Side-chain preferences of an antibody Fv against an actinomycete DUF4177 protein

A tryptophan in a loop just beyond an arginine-rich helix is the most distinctive residue of this site on a DUF4177 domain-containing protein from Actinomycetes. The site also takes in the helix itself, the loop leading into it and neighbouring strands.

Target sequence: MAEYETHQLQLPRTVSRRVVRQLLVDRAERGGWELLRVRVHPDGRRVVTLRRRIIRVTKTMPPTGAWASAL

Starting antibody Fv: VH: QVQLQESGPGLVKPSETLSLTCTVSGGSISKSLRISSWIRQHPGKGLEWIGYILNNEYIAYNPSLKSRVTISVDTSKNQFSLKLSSVTAADTAVYYCAGQDRNSLSGYSNALDVWGQGTTVTVSS VL: DIQMTQSPSSLSASVGDRVTITCRASQSIDKDLNWYQQKPGKAPKLLIYAASKLQSGVPSRFSGSGSGTDFTLTISSLQPEDFATYYCQQAQIGSSAFGQGTKVEIK

Predicted starting complex, target first:
């Protein structure tokens, strides 16, 4: 069963949609974060909730050699 | 890999503008830094955030300094800069430039993982 | 503005002690809290980011915990090289602030 962690970002209303898009791209590329929801408050603040899968290493051993070079 | 180095005059007269430059090496400012920030530290005191540039576009300042501070970037010189106007003795401090390497694992936070050595600026009347 | 309150302001400890430093935000900052170490005459060094994630190259005796408003930095067994001043930082988008610092001195 997959586990997820979340991270909420508080964005003031002065942060443009372009900057927000760049922030989301950076989080996705760098840490595997995906957008879960955006909530826009009456005062214009946006609260962005991100999630990513937590991957835990098992005792299963990978094939030798070839996997290290592919990764 | 990315390295930061502050430069500028160590002595500034009251009422003048303090001007500092941070030179980026080991990468280009536009491709290698997600955050470019200025921090200062008064003698015997803690760290004070001055402001930052996020993704070379979004600028935010410490509200207590906002009326006197300008932070800018010059990608052709691979530098970002601080100007603080109308200085007084209260602006005497060590000034640091700091940033976040775009490839850092801390990149999903606004952590500062690269720091310059700091430069001492004295405002002398 | 989000105020960061760090405690204690200073402490004295012996090598081998467990040291705990706390940081409180005036409103929720989720996990957007970083910890830095600064030795005299040197630039700060990032220890912990996103409240609990250990920066590369930082010894595992350092750990961070918390979310929301209350955060803790722990040094499980203090070493001679750990005598320094420690700062928390709220690191949101559009603002930042440091706590006032905690000086850890040798007893």
């Amino acid at each position: 069963m997959a586990e997820y962690e979340t991270h909420q970002l508080q964005l003031p209303r002065t942060v443009s949609r372009r900057v927000v898009r760049q922030l989301l791209v950076d989080r996705a590329e760098r840490g595997g974060w995906e957008l879960l929801r955006v909530r826009v408050h009456p005062d214009g603040r946006r609260v962005v909730t991100l999630r990513r899968r937590i991957i835990r290493v098992t005792k299963t051993m990978p094939p030798t050699g070839a996997w290290a070079s592919a990764l | 890999q990315v390295q930061l180095q502050e430069s500028g005059p160590g002595l500034v007269k009251p009422s003048e503008t303090l001007s500092l430059t941070c030179t980026v090496s080991g990468g280009s400012i536009s491709k290698s830094l997600r955050i470019s920030s200025w921090i200062r530290q008064h003698p015997g005191k803690g760290l004070e955030w001055i402001g930052y540039i996020l993704n070379n576009e979004y600028i935010a300042y410490n509200p207590s300094l906002k009326s006197r501070v300008t932070i800018s970037v010059d990608t052709s010189k691979n530098q970002f800069s601080l100007k603080l106007s109308s200085v007084t003795a209260a602006d005497t401090a060590v000034y640091y430039c700091a940033g976040q390497d775009r490839n850092s694992l801390s990149g999903y936070s606004n952590a500062l993982d690269v720091w310059g050595q700091g430069t001492t600026v004295t405002v002398s009347s | 503005d989000i105020q960061m309150t760090q405690s204690p302001s200073s402490l004295s400890a012996s090598v081998g002690d467990r040291v705990t430093i706390t940081c409180r935000a005036s409103q929720s900052i989720d996990k957007d809290l970083n910890w830095y170490q600064q030795k005299p005459g040197k630039a700060p060094k990032l220890l912990i980011y996103a409240a609990s994630k250990l920066q590369s190259g930082v010894p595992s005796r350092f750990s961070g915990s918390g979310s929301g408003t209350d955060f803790t930095l722990t040094i499980s067994s203090l070493q001679p090289e750990d005598f320094a001043t420690y700062y928390c930082q709220q690191a949101q988008i559009g603002s930042s602030a440091f706590g006032q610092g905690t000086k850890v001195e040798i007893k």

Every structure and outcome described here is computed, and none comes from a binding measurement. Numbering runs sequentially along each chain. Antibody residues are marked heavy-chain or light-chain, and all other numbered residues belong to the target. Each variant is made from, and compared with, the best design so far, called the incumbent.

Heavy-chain Tyr58→Phe, in CDR-H2, weakens predicted binding. The tyrosine lies against target Thr14, Val15 and Val19 and hydrogen-bonds to Thr14. Phenylalanine lacks only the hydroxyl, which suggests that this group helps seat the starting design, but the variant's placement is too uncertain to show what changes.

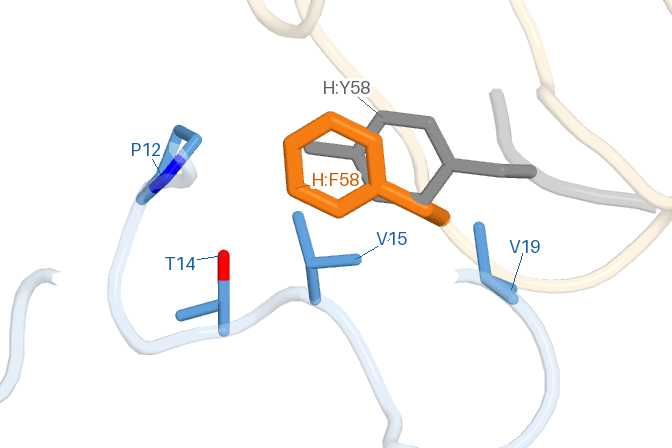
Heavy-chain Tyr58→Phe near target Thr14, Val15 and Val19, with the old side chain in gray, the new one in orange and target residues in blue. Dashes in these pictures mark polar contacts in a single prediction; the text goes by what most predictions agree on, which may be fewer bonds.

With heavy-chain Tyr108→Phe, in CDR-H3, predicted affinity is essentially unchanged, and the mutation is not kept. The hydrogen bond to target Arg52 disappears, while the ring stays against Trp33 and the backbone hydrogen bond with Arg27 survives. New packing against His7 and Arg27 may make up for the missing hydroxyl.

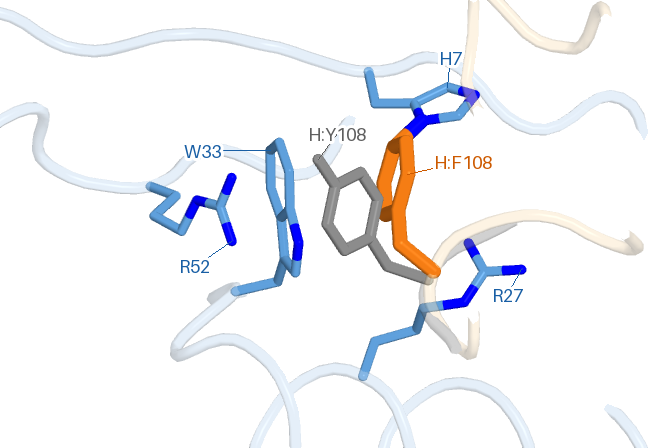
Heavy-chain Tyr108→Phe among target His7, Arg27, Trp33 and Arg52.

Light-chain Asp30→Asn, in CDR-L1, scores below the incumbent. The aspartate rests on target His7 and hydrogen-bonds to the backbone of Gln8. Asparagine is similar in size but neutral and a weaker acceptor, so the carboxylate may matter at this strand, although the variant yields no reliable structure to confirm it.

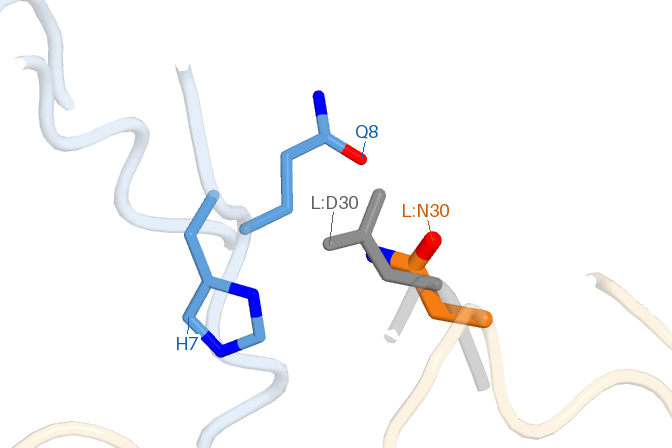
Light-chain Asp30→Asn beside target His7 and Gln8.

Light-chain Ile93→Ala, in CDR-L3, is predicted to destabilize the complex severely. Isoleucine reaches a nonpolar patch formed by target Leu9, Leu11 and Leu23, and with alanine the antibody cannot be placed with confidence. A methyl group is probably too short to cover these leucines.

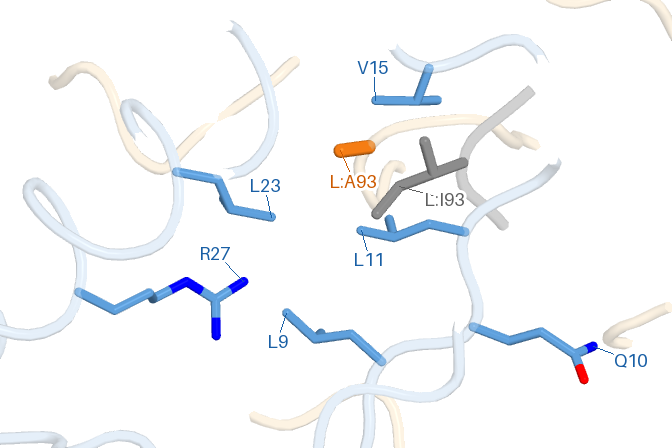
Light-chain Ile93→Ala facing target Leu9, Leu11 and Leu23.

For light-chain Gly94→Met, predicted affinity is far lower. This CDR-L3 glycine only grazes target Pro12, and the methionine variant has no well-defined binding mode. There may be no room for a long side chain, or the loop may need glycine's backbone freedom, but the contacts do not settle the question.

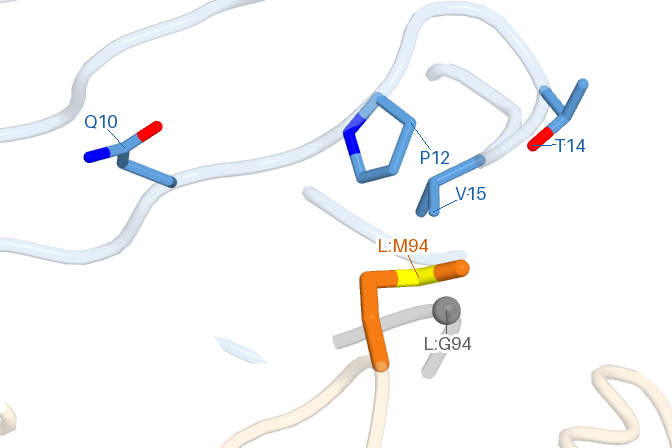
Light-chain Gly94→Met near target Gln10, Pro12, Thr14 and Val15.

Heavy-chain Arg34→Tyr, in CDR-H1, strengthens predicted binding, and this variant becomes the incumbent. Arginine forms a salt bridge with target Asp26 but also brings its positive charge close to Arg27. Tyrosine hydrogen-bonds to Asp26 and lies against Asp26 and Arg30, so it plausibly relieves repulsion while keeping a hold on the helix. Elsewhere, heavy-chain Gln100 gains a hydrogen bond to target Arg30, and light-chain Ser28 a backbone hydrogen bond with target Gln10.

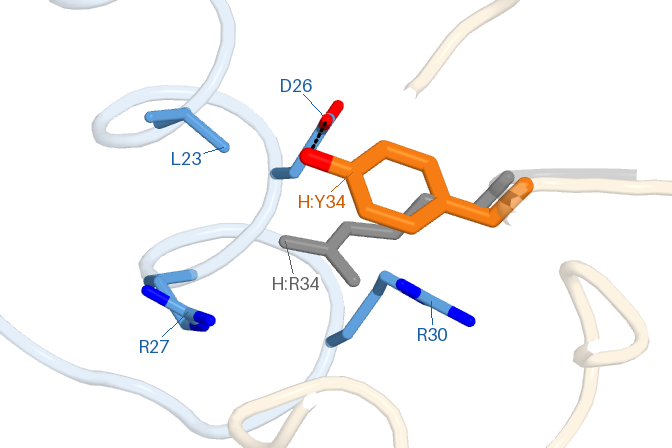
Heavy-chain Arg34→Tyr alongside target Leu23, Asp26, Arg27 and Arg30.

Heavy-chain Asn55→Tyr, in CDR-H2, is predicted to stabilize the complex and is carried forward with heavy-chain Tyr34. Asparagine hardly reaches target Gln22 and Asp26, whereas tyrosine spreads across Gln22, Leu23 and Asp26 and hydrogen-bonds to Asp26. Fuller coverage of the helix is the likely benefit. The neighbours also adjust: heavy-chain Tyr34 leaves target Asp26 and Arg30 for Leu23, heavy-chain Glu57 gains a hydrogen bond to target Ser16, and heavy-chain Arg102 recovers the salt bridge with target Asp26 seen in the starting design.

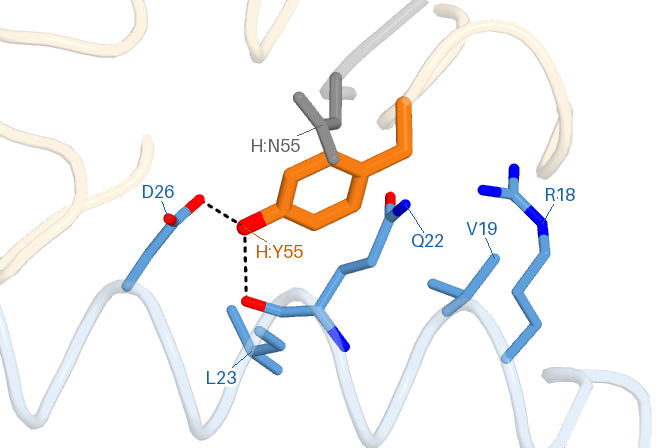
Heavy-chain Asn55→Tyr over target Gln22, Leu23 and Asp26.

Heavy-chain Tyr58→Leu lowers predicted affinity. In the incumbent, the tyrosine covers target Val15 and Val19, now without a hydrogen bond to Thr14. Leucine retains only Val15, and light-chain Ile93 loses touch with target Pro12. Since phenylalanine also falls short, in the starting design, the position appears to favor the full reach of tyrosine over nonpolar character alone.

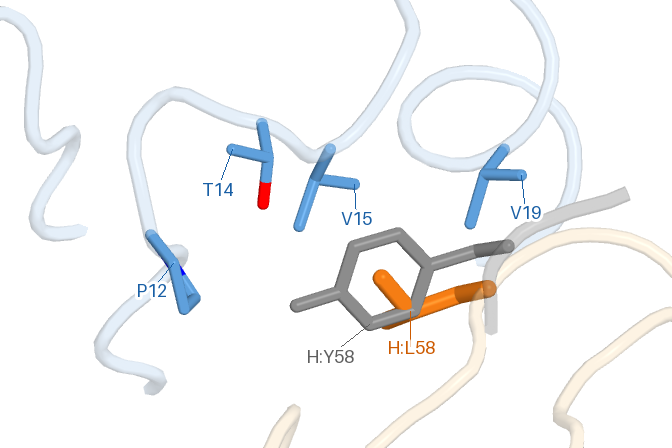
Heavy-chain Tyr58→Leu next to target Pro12, Thr14, Val15 and Val19.

Light-chain Ile93→Gln is predicted to be highly damaging. Isoleucine now nestles against target Leu11, Pro12 and Leu23, and glutamine keeps only the Leu11 contact. Its amide is probably a poor match for this surface, whose side chains offer no hydrogen bonds to replace those made with water.

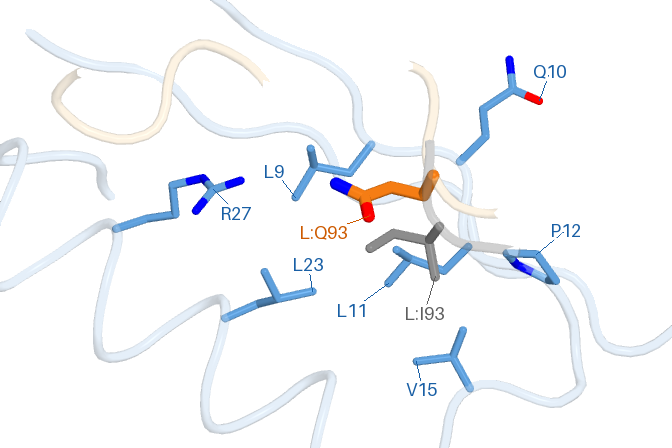
Light-chain Ile93→Gln with target Leu11, Pro12 and Leu23.

Heavy-chain Tyr55→Phe scores level with the incumbent, which stays in place. The ring still spans target Gln22, Leu23 and Asp26 without the hydrogen bond to Asp26, suggesting that packing matters more here than the hydroxyl. Among nearby shifts, heavy-chain Glu57 switches its hydrogen bond from target Ser16 to Gln22, and heavy-chain Tyr34 gains one to target Arg27.

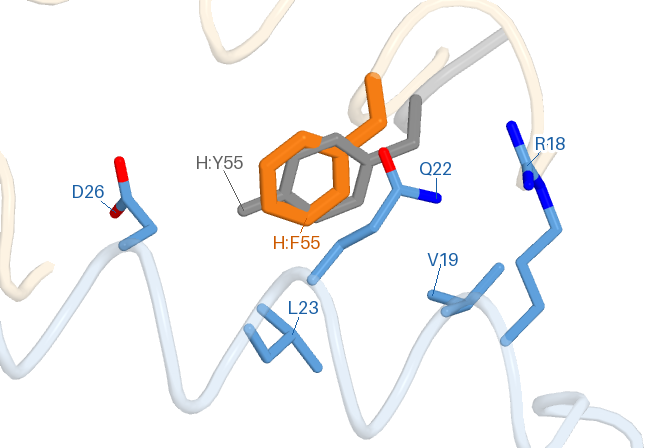
Heavy-chain Tyr55→Phe beside target Gln22, Leu23 and Asp26.

Light-chain Lys53→Arg, in CDR-L2, leaves predicted binding about the same and is not adopted. Both side chains put a positive charge near target Arg52. Any repulsion presumably persists, so the variant does not show whether removing that charge would help.

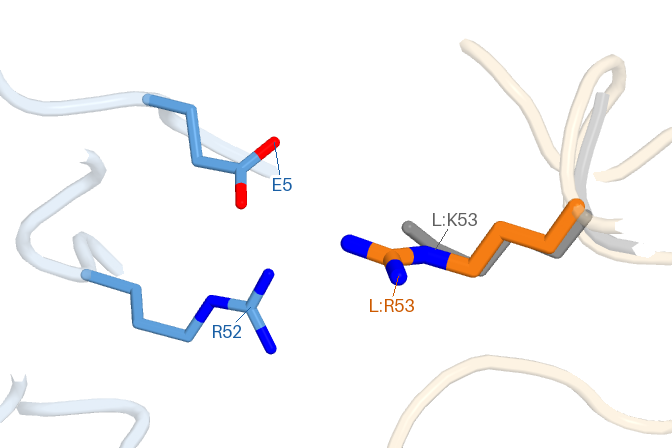
Light-chain Lys53→Arg near target Glu5 and Arg52.

Light-chain Asp32→Leu, in CDR-L1, is predicted to be tolerated, with no gain to carry forward. A hydrogen bond to target His7 gives way to packing against the same residue, whose ring can accommodate either kind of partner. New hydrogen bonds may also compensate, from heavy-chain Arg102 to target Gln22 and, through backbone atoms, from heavy-chain Tyr108 to target His7 and Arg27.

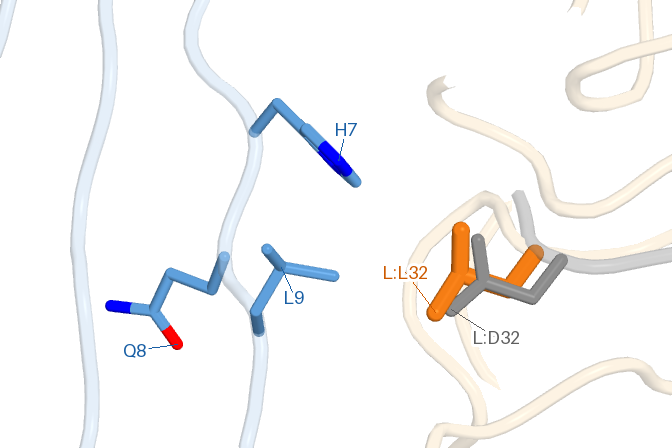
Light-chain Asp32→Leu alongside target His7, Gln8 and Leu9.

With heavy-chain Tyr55→Arg, predicted binding is weaker. Arginine stays against target Gln22 and Asp26 and forms a salt bridge with the latter, but neither it nor heavy-chain Tyr34 covers target Leu23. Heavy-chain Glu57 also loses its contacts with target Ser16 and Val19. The new charge pair apparently does not repay the lost nonpolar packing.

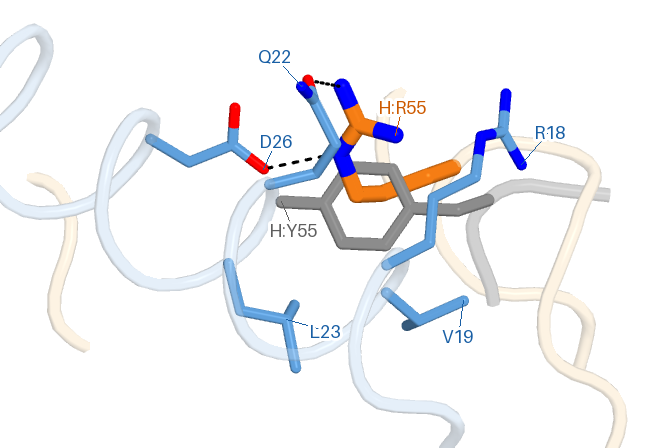
Heavy-chain Tyr55→Arg facing target Val19, Gln22, Leu23 and Asp26.

Heavy-chain Arg102→Leu, in CDR-H3, makes little difference to predicted affinity, and the incumbent stands. The salt bridge with target Asp26 is lost, and leucine only skims Asp26 and Arg30. Heavy-chain Asn103 also stops packing against target Arg30. The bridge seems to contribute little, as is common for charge pairs that compete with water.

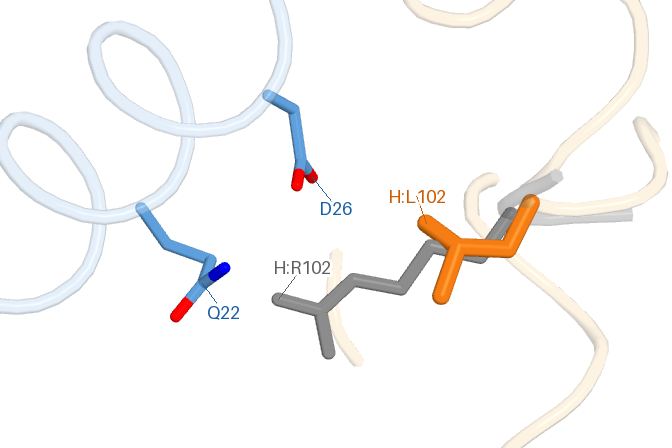
Heavy-chain Arg102→Leu near target Gln22 and Asp26.

Heavy-chain Tyr55→Leu scores about even with the incumbent and is not retained. Leucine gives up target Asp26 but holds Gln22 and Leu23. A few contacts elsewhere lapse, while heavy-chain Tyr34 picks up target Asp26, Arg27 and Arg30. Tyrosine, phenylalanine and leucine all cover target Leu23, whereas asparagine and arginine do not, which points to that contact as the useful one.

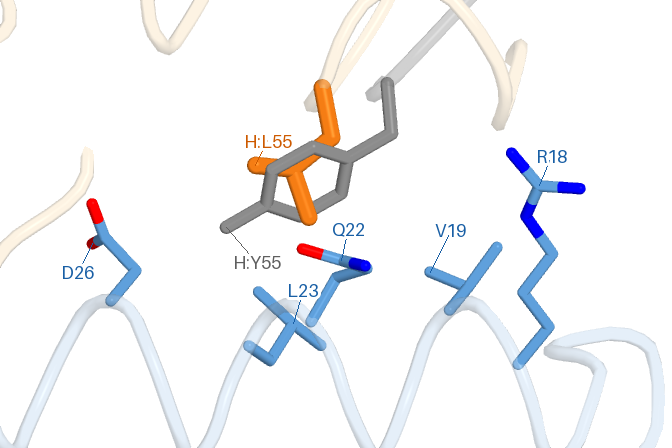
Heavy-chain Tyr55→Leu with target Gln22, Leu23 and Asp26.

Light-chain Ile93→Arg scores far below the incumbent. Isoleucine's fit against target Leu11, Pro12 and Leu23 is replaced by no dependable arrangement of the complex. Burying a charge there would be costly, and together with alanine and glutamine the result implies a need for both bulk and nonpolar character.

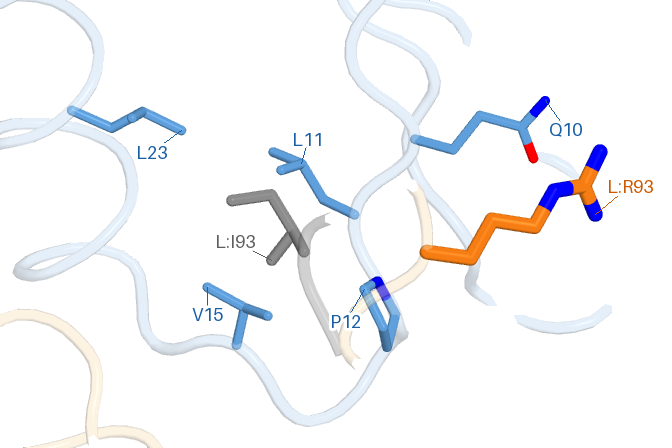
Light-chain Ile93→Arg, overlaid on the incumbent's pose, near target Leu11, Pro12 and Leu23.

Heavy-chain Arg102→Gly is predicted to be neutral and is set aside. Removing the side chain removes the salt bridge with target Asp26 and leaves only a glancing contact with Arg30. Heavy-chain Tyr34 moves from target Leu23 to Asp26 and Arg30, and heavy-chain Gln100 hydrogen-bonds to target Arg30, which may offset the loss. As with leucine, the arginine appears dispensable.

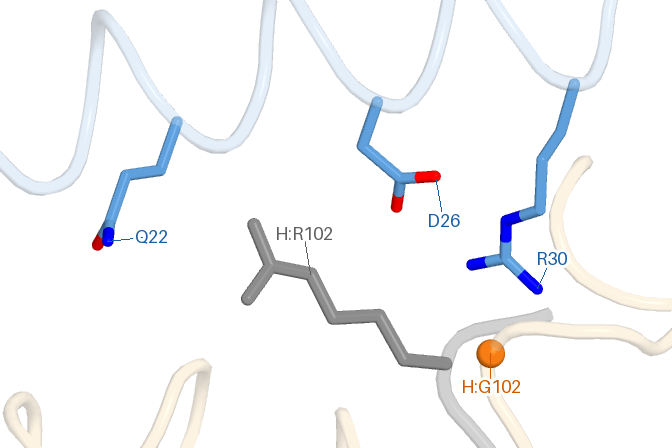
Heavy-chain Arg102→Gly beside target Gln22, Asp26 and Arg30.

After light-chain Ser52→Asp, in CDR-L2, predicted binding is much as before, and serine stays. Neither residue makes a consistent contact with the target, so the added negative charge is probably too distant to matter.

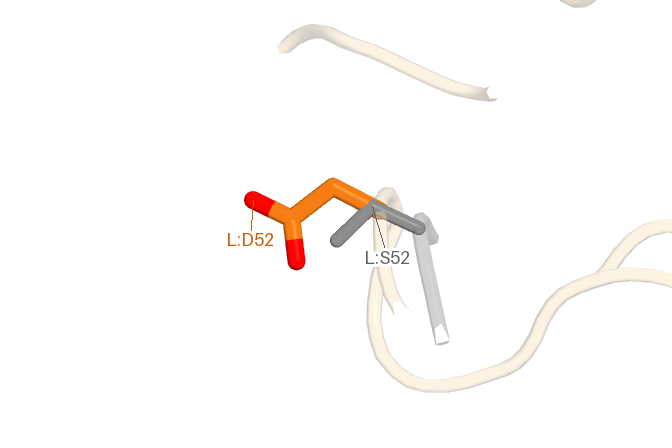
Light-chain Ser52→Asp, with no target residue close enough to be drawn.

The best design overall carries heavy-chain Arg34→Tyr + Asn55→Tyr. It scores far above the starting design, and its interface is predicted with moderate confidence.

Final sequence: VH: QVQLQESGPGLVKPSETLSLTCTVSGGSISKSLYISSWIRQHPGKGLEWIGYILYNEYIAYNPSLKSRVTISVDTSKNQFSLKLSSVTAADTAVYYCAGQDRNSLSGYSNALDVWGQGTTVTVSS VL: DIQMTQSPSSLSASVGDRVTITCRASQSIDKDLNWYQQKPGKAPKLLIYAASKLQSGVPSRFSGSGSGTDFTLTISSLQPEDFATYYCQQAQIGSSAFGQGTKVEIK

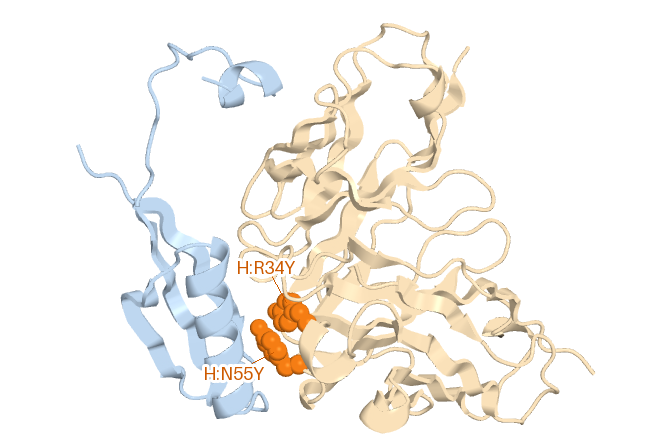
The whole final complex, with the target in pale blue, the antibody in pale orange and the side chains from heavy-chain Arg34→Tyr + Asn55→Tyr as orange spheres.

The predictions favor a binder that covers the target's nonpolar surface around Leu11, Pro12 and Leu23. Light-chain position 93 calls for a bulky nonpolar side chain, with isoleucine the best of those tried, and glycine is much preferred to methionine at light-chain position 94. Along the helix, the predictions favor tyrosine over arginine at heavy-chain position 34, and an uncharged side chain that reaches target Leu23 from heavy-chain position 55, where tyrosine, phenylalanine and leucine serve about equally. They also favor keeping heavy-chain Tyr58 against target Val15 and Val19, and light-chain Asp30 at the backbone of target Gln8.

Heavy-chain positions 102 and 108 and light-chain positions 32, 52 and 53 accept the substitutions tried without predicted gain. The changes to avoid are shrinking light-chain Ile93 or making it polar or charged, adding bulk at light-chain Gly94, trimming heavy-chain Tyr58, neutralizing light-chain Asp30, and trading packing on the helix for a salt bridge with target Asp26.